# An antibody against a Rhodobacterales helix-turn-helix protein

Let us begin with the surface the antibody covers. Our target is a helix-turn-helix protein from Rhodobacterales, and the site spans several helices and their adjoining loops. Acidic and basic side chains lie close together here, mixed with glutamines and a few hydrophobic residues.

The target sequence: MNLRERVAKNIIDRRKSIGLSQEDLARQAGLSRAYVGKIENARFSVTIDTIEKIAHALEVEADVLFEPR

The starting antibody Fv: VH: EVQLVESGGGLVQPGGSLRLSCAASGFTDPLKNMNWVRQAPGKGLEWVGEIISDDNDDTTHYAESVKGRFTISRDDSKNSLYLQMNSLKTEDTAVYYCARELRLGYYDDDDDEDLFPWGQGTTVTVSS VL: DIVMTQTPLSLSVTPGQPASISCKSSQSLLTYNGNTLLNWVLQKPGQSPQRLIYEASNRFSGVPDRFSGSGSGTDFTLKISRVEAEDVGVYYCMQHRQPKTFGQGTKLEIK

Predicted complex (target, then binder):
Amino acid sequence: MNLRERVAKNIIDRRKSIGLSQEDLARQAGLSRAYVGKIENARFSVTIDTIEKIAHALEVEADVLFEPR
Amino acid sequence: EVQLVESGGGLVQPGGSLRLSCAASGFTDPLKNMNWVRQAPGKGLEWVGEIISDDNDDTTHYAESVKGRFTISRDDSKNSLYLQMNSLKTEDTAVYYCARELRLGYYDDDDDEDLFPWGQGTTVTVSS
Amino acid sequence: DIVMTQTPLSLSVTPGQPASISCKSSQSLLTYNGNTLLNWVLQKPGQSPQRLIYEASNRFSGVPDRFSGSGSGTDFTLKISRVEAEDVGVYYCMQHRQPKTFGQGTKLEIK
């Protein structure tokens, strides 16, 4: 599992655990729903700024999204 | 006009099982962010559980009082939400409502995604 | 679980007078993004619940402007500036962190 896949899975897990749909996450992170879907399918090398937006919307520190699985 | 209609309630003995249905009319998209809420006679509202639907799969969460006994599912081909209730207890006696409840109120400005009125409820009585 | 505590549990109001209902959460409902995960619903006698307020202070479409919500973090208030006969029912606050929970309800009656 590469880093992109790990981050995607950590995003999915946190998002689901706090009760957010992909649409909820997109709205709260200031991203499009389609872009969130691509991130969660590990289609992009996501920028640090985008990670910060997602972590903020998920109410975690950004390092949580990189944690080993 | 979108309407939610609950059905499948009835009288059941403790330890029994019952499946409730919630049908959405006038809505063709997948039923996202759906909740079951119950109200025991003369009591307040109690959240039972939710189903959150995404492109990949559904996520369910349950109140501790029903976890392991109740299962929420949906069938897109029928625009329906289900609540499977097993190992029923007298404490489960209530009117059961289905509702779409969004964390931030409205999700977007699209008319087709406006919130539906809560359904009318279906009554479950668990009694010997 | 987040405990939601409403006060008063019962309220009797002369028509045309204001009413105020308090809701307190055991944990903050304010997200990092500044969203407040608190809704108000009304259940009129013999009816299903209907939505009033989202994000503590925003009225749903069709809700009269005599209803207003306020609050921050853990302390929330629903106000009715001039109570009308149609406002009779039980008012619930509901929080949207996981798991979702309701307050006990506040029954509003007309004197």

Every structure here is a model, and every verdict rests on a computed assessment of the interface, with no affinity measured. Antibody residues carry the prefix VH or VL, and all others belong to the target. Numbering runs sequentially along each chain. Each step modifies the running best, initially the starting design, and is compared with it.

## Aspartate in place of VL Asn33

This CDR-L1 asparagine hydrogen-bonds to His56 and the backbone of Gln28. The substitution is computed to be strongly unfavorable, so asparagine stays. No reliable pose emerges. Aspartate's side chain cannot donate a hydrogen bond, and its charge may sit badly beside a backbone carbonyl.

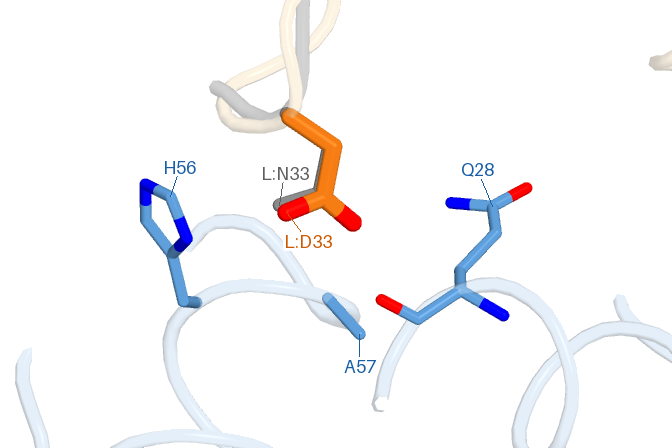
Aspartate (orange) in place of VL Asn33 (gray) is overlaid on the earlier pose, with target Gln28, His56 and Ala57 in blue. Dashes in these pictures mark polar contacts in a single prediction; the discussion ignores those that don't recur across predictions.

## Glutamate in place of VH Asp54

In CDR-H2, VH Asp54 forms a salt bridge with Arg15, rests against Gln22 and hydrogen-bonds to its backbone. The variant is about level by the score, and we keep aspartate. Glutamate preserves those contacts and also touches Ser21, suggesting room for either acid.

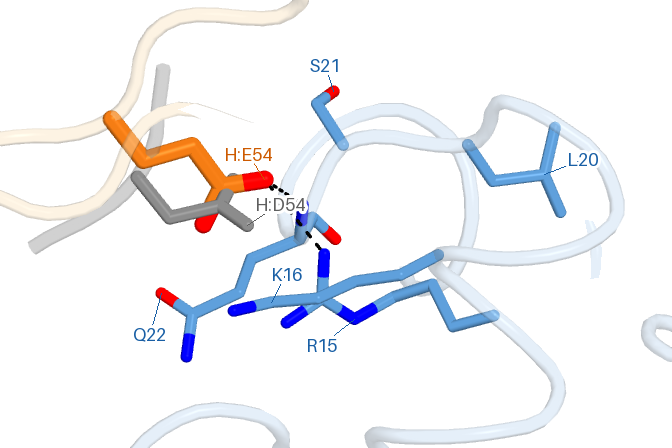
Glutamate in place of VH Asp54 appears with target Arg15, Ser21 and Gln22.

## Aspartate in place of VH Asn33, methionine in place of VL Tyr32

VH Asn33, in CDR-H1, only grazes Ser21 and Asp24, while VL Tyr32, in CDR-L1, lies against His56 and Glu59 and hydrogen-bonds to both through its own backbone. Together the substitutions give a poorer predicted binder, and neither is kept. The pose is uncertain, and we cannot divide the blame.

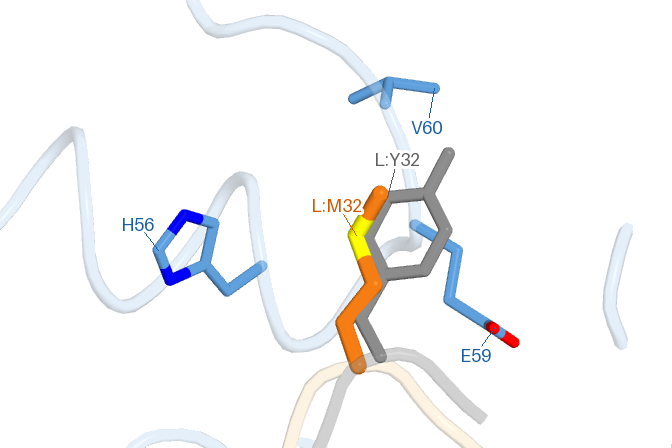
Methionine in place of VL Tyr32 is shown with target His56, Glu59 and Val60.

## Tryptophan in place of VL Tyr32

Now that tyrosine, lying against His56 and Glu59, changes alone. This is predicted to boost binding, and the variant becomes the running best. Tryptophan covers both residues, reaches Val60 and retains the backbone hydrogen bond to Glu59. Its larger ring system probably fits more of the surface where this helix ends.

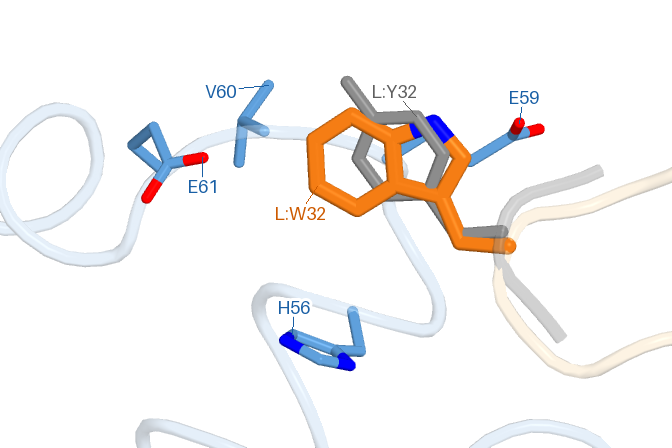
Tryptophan in place of VL Tyr32 appears with target His56, Glu59 and Val60.

## Histidine in place of VH Asp54

In the running best, this aspartate pairs with Arg15 and touches Gln22. Histidine is inferior by the score and is dropped. It merely brushes target Arg33. Elsewhere, VH Tyr106 settles against Arg27, and VL Trp32 loses its hydrogen bond to Glu59. Since glutamate is tolerated, the missing negative charge is the likely cause.

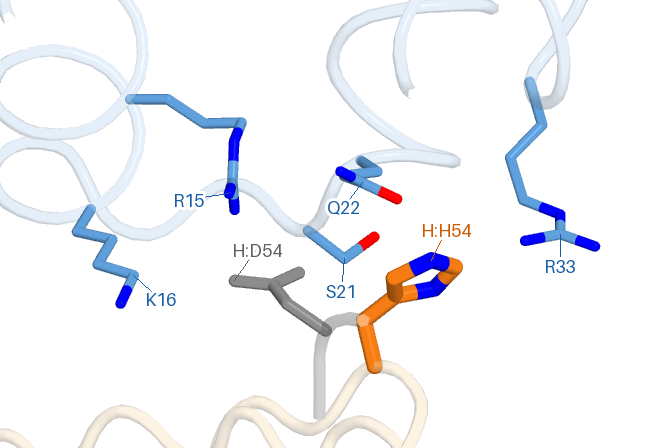
Histidine in place of VH Asp54 is drawn with target Arg15, Gln22 and Arg33.

## Lysine in place of VL Arg97

This CDR-L3 arginine makes a salt bridge with Glu59. Lysine is predicted to diminish binding sharply, so arginine remains. The variant cannot be placed with confidence. Positive charge alone seems insufficient, perhaps because the bridge needs arginine's reach and its broad hydrogen-bonding head.

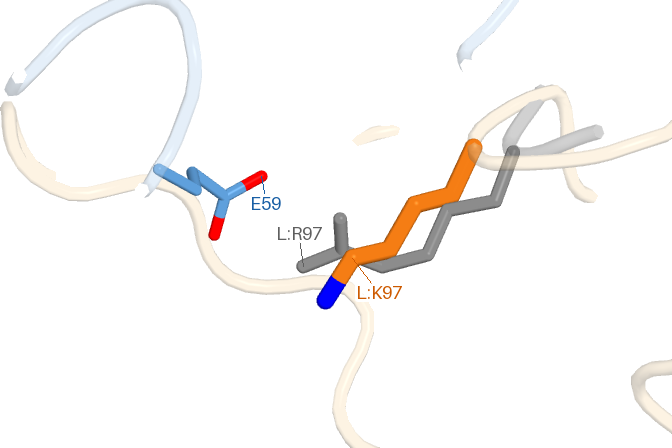
Lysine in place of VL Arg97 is overlaid on the earlier pose, with target Glu59.

## Arginine in place of VL Trp32, serine in place of VL Asn33

The tryptophan covers His56, Glu59 and Val60, and its neighbor hydrogen-bonds to the Gln28 backbone. Changing both yields a far poorer predicted binder, which we set aside. Without a trustworthy pose, we can only suspect that CDR-L1 loses its fit, through either substitution or both.

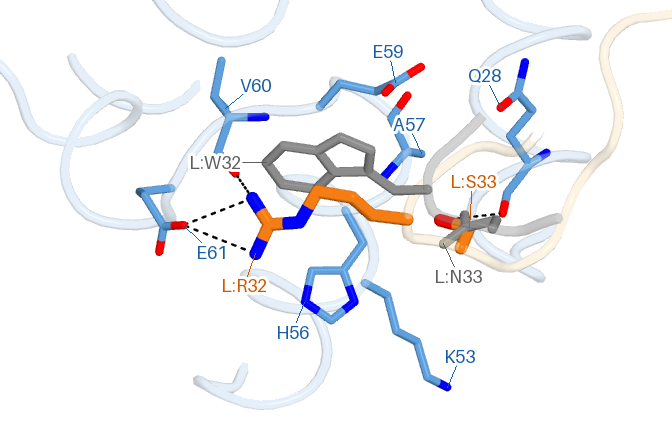
Arginine and serine in place of VL Trp32 and VL Asn33 appear with target Gln28, His56 and Glu59.

## Aspartate in place of VL Trp32

Besides its ring contacts, the tryptophan has a backbone hydrogen bond to Glu59. Aspartate is computed to be highly unfavorable and is not kept. The model finds no dependable pose. Plausibly, the short acid gives up the packing and is repelled by Glu59 and Glu61.

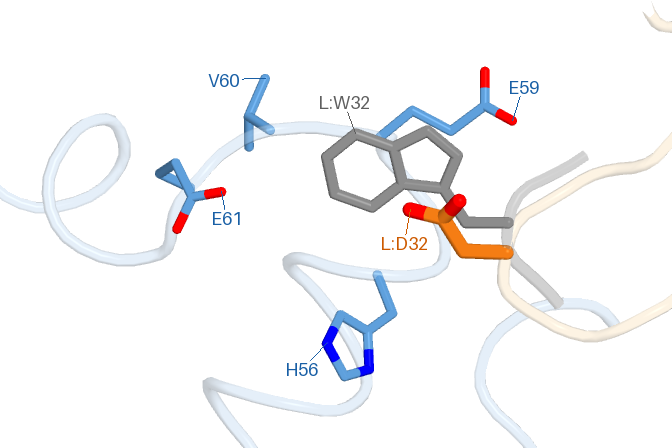
Aspartate in place of VL Trp32 is shown with target His56, Glu59, Val60 and Glu61.

## Glutamine in place of VL Trp32

Here a neutral amide replaces the ring over His56, Glu59 and Val60. The variant is far inferior by the score, and tryptophan stays. Glutamine touches only His56, which suggests that losing the ring is costly even without charge repulsion.

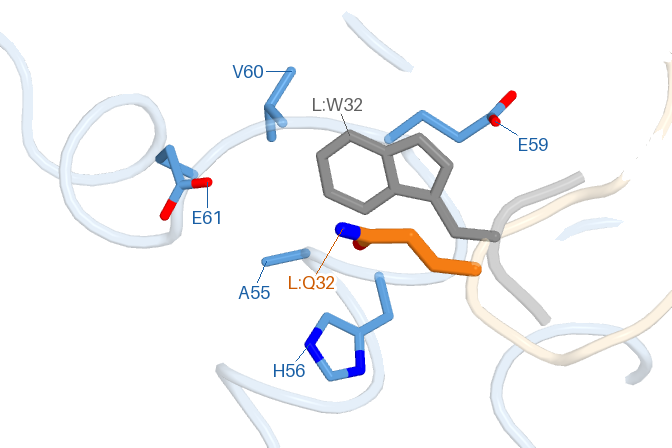
Glutamine in place of VL Trp32 is drawn with target His56, Glu59 and Val60.

## Threonine in place of VL Asn33

At this step, the asparagine's contact is its hydrogen bond to the Gln28 backbone. Threonine is computed to be favorable and joins the running best. It hydrogen-bonds to Gln28 and nestles against Gln28, His56 and Ala57. Unlike aspartate, it is a neutral hydrogen-bond donor, and its methyl group probably improves the fit.

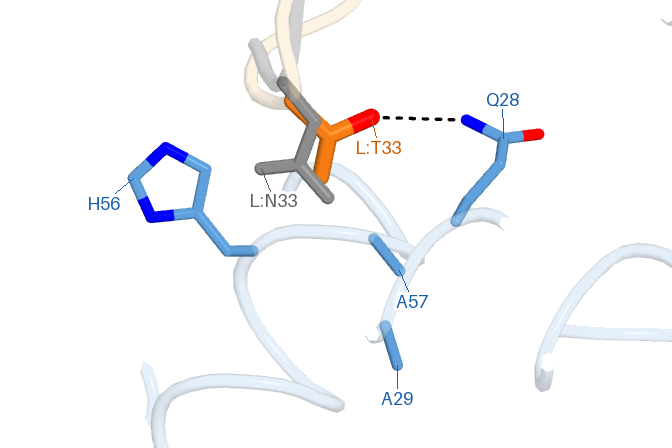
Threonine in place of VL Asn33 appears with target Gln28, His56 and Ala57.

## Alanine in place of VL Thr31, arginine in place of VL Trp32

VL Thr31 skims Gln28 and Glu59. VL Trp32 covers its usual patch, now with backbone hydrogen bonds to both His56 and Glu59. The pair is predicted to diminish binding greatly, and we keep neither. No convincing pose is available to show what each substitution does.

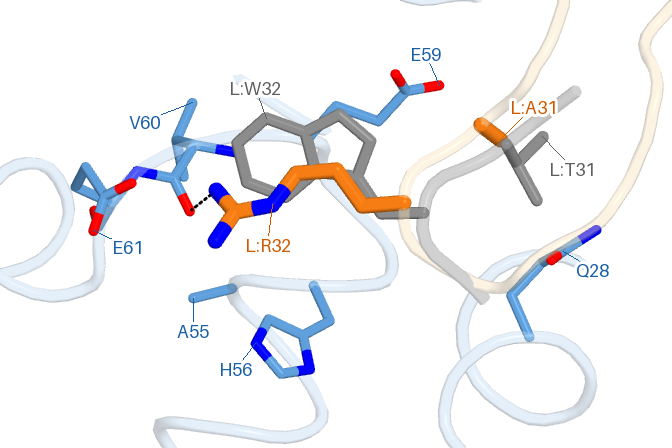
Alanine and arginine in place of VL Thr31 and VL Trp32 are shown with target Gln28, His56 and Glu59.

## Leucine in place of VH Asn33, tryptophan in place of VH Leu104

VH Asn33 grazes Ser21, while VH Leu104, in CDR-H3, rests on Arg27 and Gln28. The pair is far inferior by the score and is dropped. The pose is unresolved. Tryptophan may crowd the helix, or leucine may suit its polar surroundings poorly.

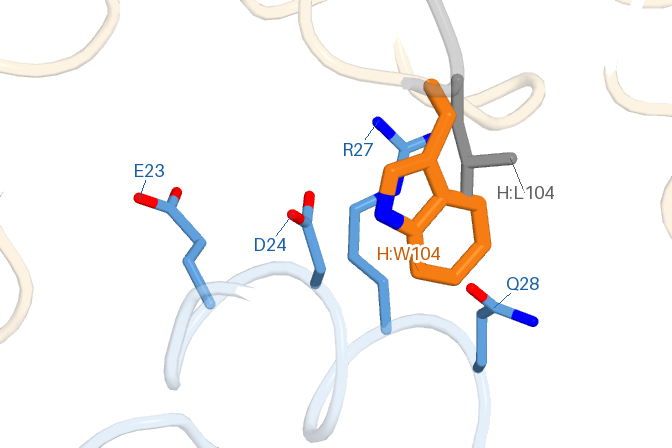
Tryptophan in place of VH Leu104 is overlaid on the earlier pose, with target Asp24, Arg27 and Gln28.

## Arginine in place of VL Trp32

Back in CDR-L1, arginine alone replaces the ring on His56, Glu59 and Val60. The result is a much poorer predicted binder, so tryptophan remains. Yet arginine touches the same residues, hydrogen-bonds to the Val60 backbone and forms a salt bridge with Glu61. Gone are the backbone hydrogen bonds to His56 and Glu59, along with VH Leu104's contact with Arg27.

These contacts do not fully explain so large a drop, though a flexible chain may support the loop less well than a ring. This substitution could also account for the decline in both pairs containing it.

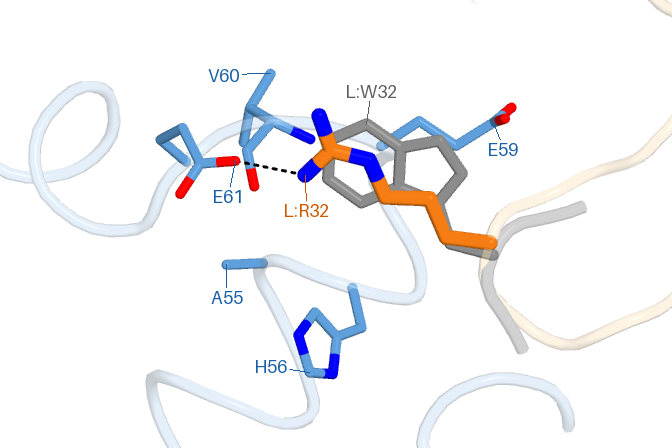
Arginine in place of VL Trp32 appears with target His56, Glu59, Val60 and Glu61.

## Leucine in place of VL Glu55

This CDR-L2 glutamate has only marginal contact with Arg27. The substitution is computed to be roughly neutral, and glutamate stays. Leucine makes no lasting target contact, and VH Tyr106 loses its backbone hydrogen bond to Arg27. The position seems peripheral.

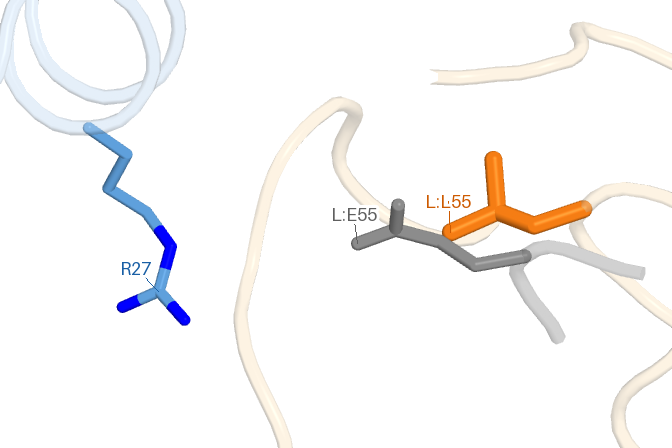
Leucine in place of VL Glu55 is drawn with target Arg27.

## Arginine in place of VH Asn33, phenylalanine in place of VL Asn35

VH Asn33 scarcely reaches Ser21, and VL Asn35, in CDR-L1, only brushes Gln28. The pair is superior by the score, and both are carried forward. VH Arg33 forms a salt bridge with Asp24 and hydrogen-bonds to the Gly19 backbone, while VL Phe35 lies against Gln28. These gains apparently outweigh lost CDR-H3 contacts with Leu20 and Arg27, though we cannot credit either substitution alone.

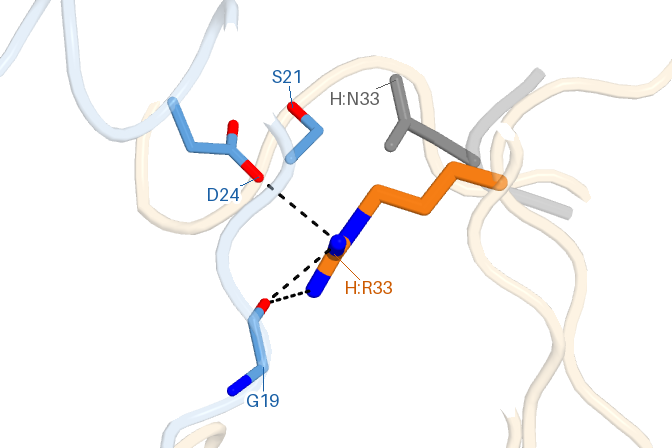
Arginine in place of VH Asn33 is shown with target Gly19, Ser21 and Asp24.

## Phenylalanine in place of VH Gly105

This CDR-H3 glycine has no consistent target contact. Phenylalanine is predicted to boost binding and is kept. Its ring lies across Leu20, Asp24 and Gln28, probably filling space that glycine leaves empty. VH Tyr107 gains packing against Arg27 and a hydrogen bond to Gln28, while VL Thr33 loses touch with Ala57.

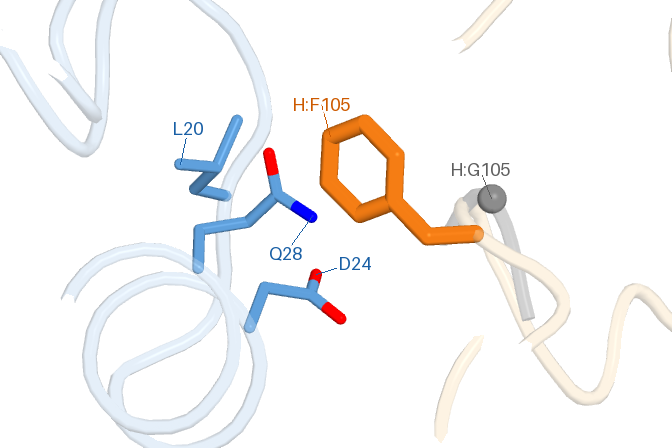
Phenylalanine in place of VH Gly105 appears with target Leu20, Asp24 and Gln28.

## What this target wants from a binder

The overall best carries VH Arg33, VH Phe105, VL Trp32, VL Thr33 and VL Phe35. It is a far better predicted binder than the start, with a confidently modelled interface.

Its sequence: VH: EVQLVESGGGLVQPGGSLRLSCAASGFTDPLKRMNWVRQAPGKGLEWVGEIISDDNDDTTHYAESVKGRFTISRDDSKNSLYLQMNSLKTEDTAVYYCARELRLFYYDDDDDEDLFPWGQGTTVTVSS VL: DIVMTQTPLSLSVTPGQPASISCKSSQSLLTWTGFTLLNWVLQKPGQSPQRLIYEASNRFSGVPDRFSGSGSGTDFTLKISRVEAEDVGVYYCMQHRQPKTFGQGTKLEIK

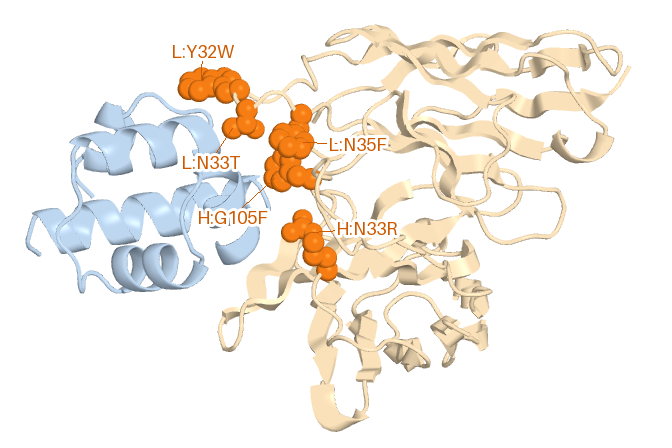
The whole complex shows the target in pale blue, the antibody in pale orange and the substituted side chains as orange spheres.

On VL, the predictions favor a large aromatic at position 32 over His56, Glu59 and Val60, a small neutral hydrogen-bonding residue at 33 beside Gln28, and arginine at 97 facing Glu59. On VH, they favor an acid at 54 for Arg15 and an aromatic at 105 over Leu20, Asp24 and Gln28. VH Arg33 and VL Phe35 are supported as a pair. Further modelled salt bridges to Lys16, Glu23 and Arg27 come from positions never varied.

The predictions argue against aspartate at VL 32 or 33, flexible polar chains at VL 32, lysine at VL 97 and loss of the acid at VH 54. On this charged surface, shape appears to matter alongside charge, and a new salt bridge need not make up for a lost aromatic ring.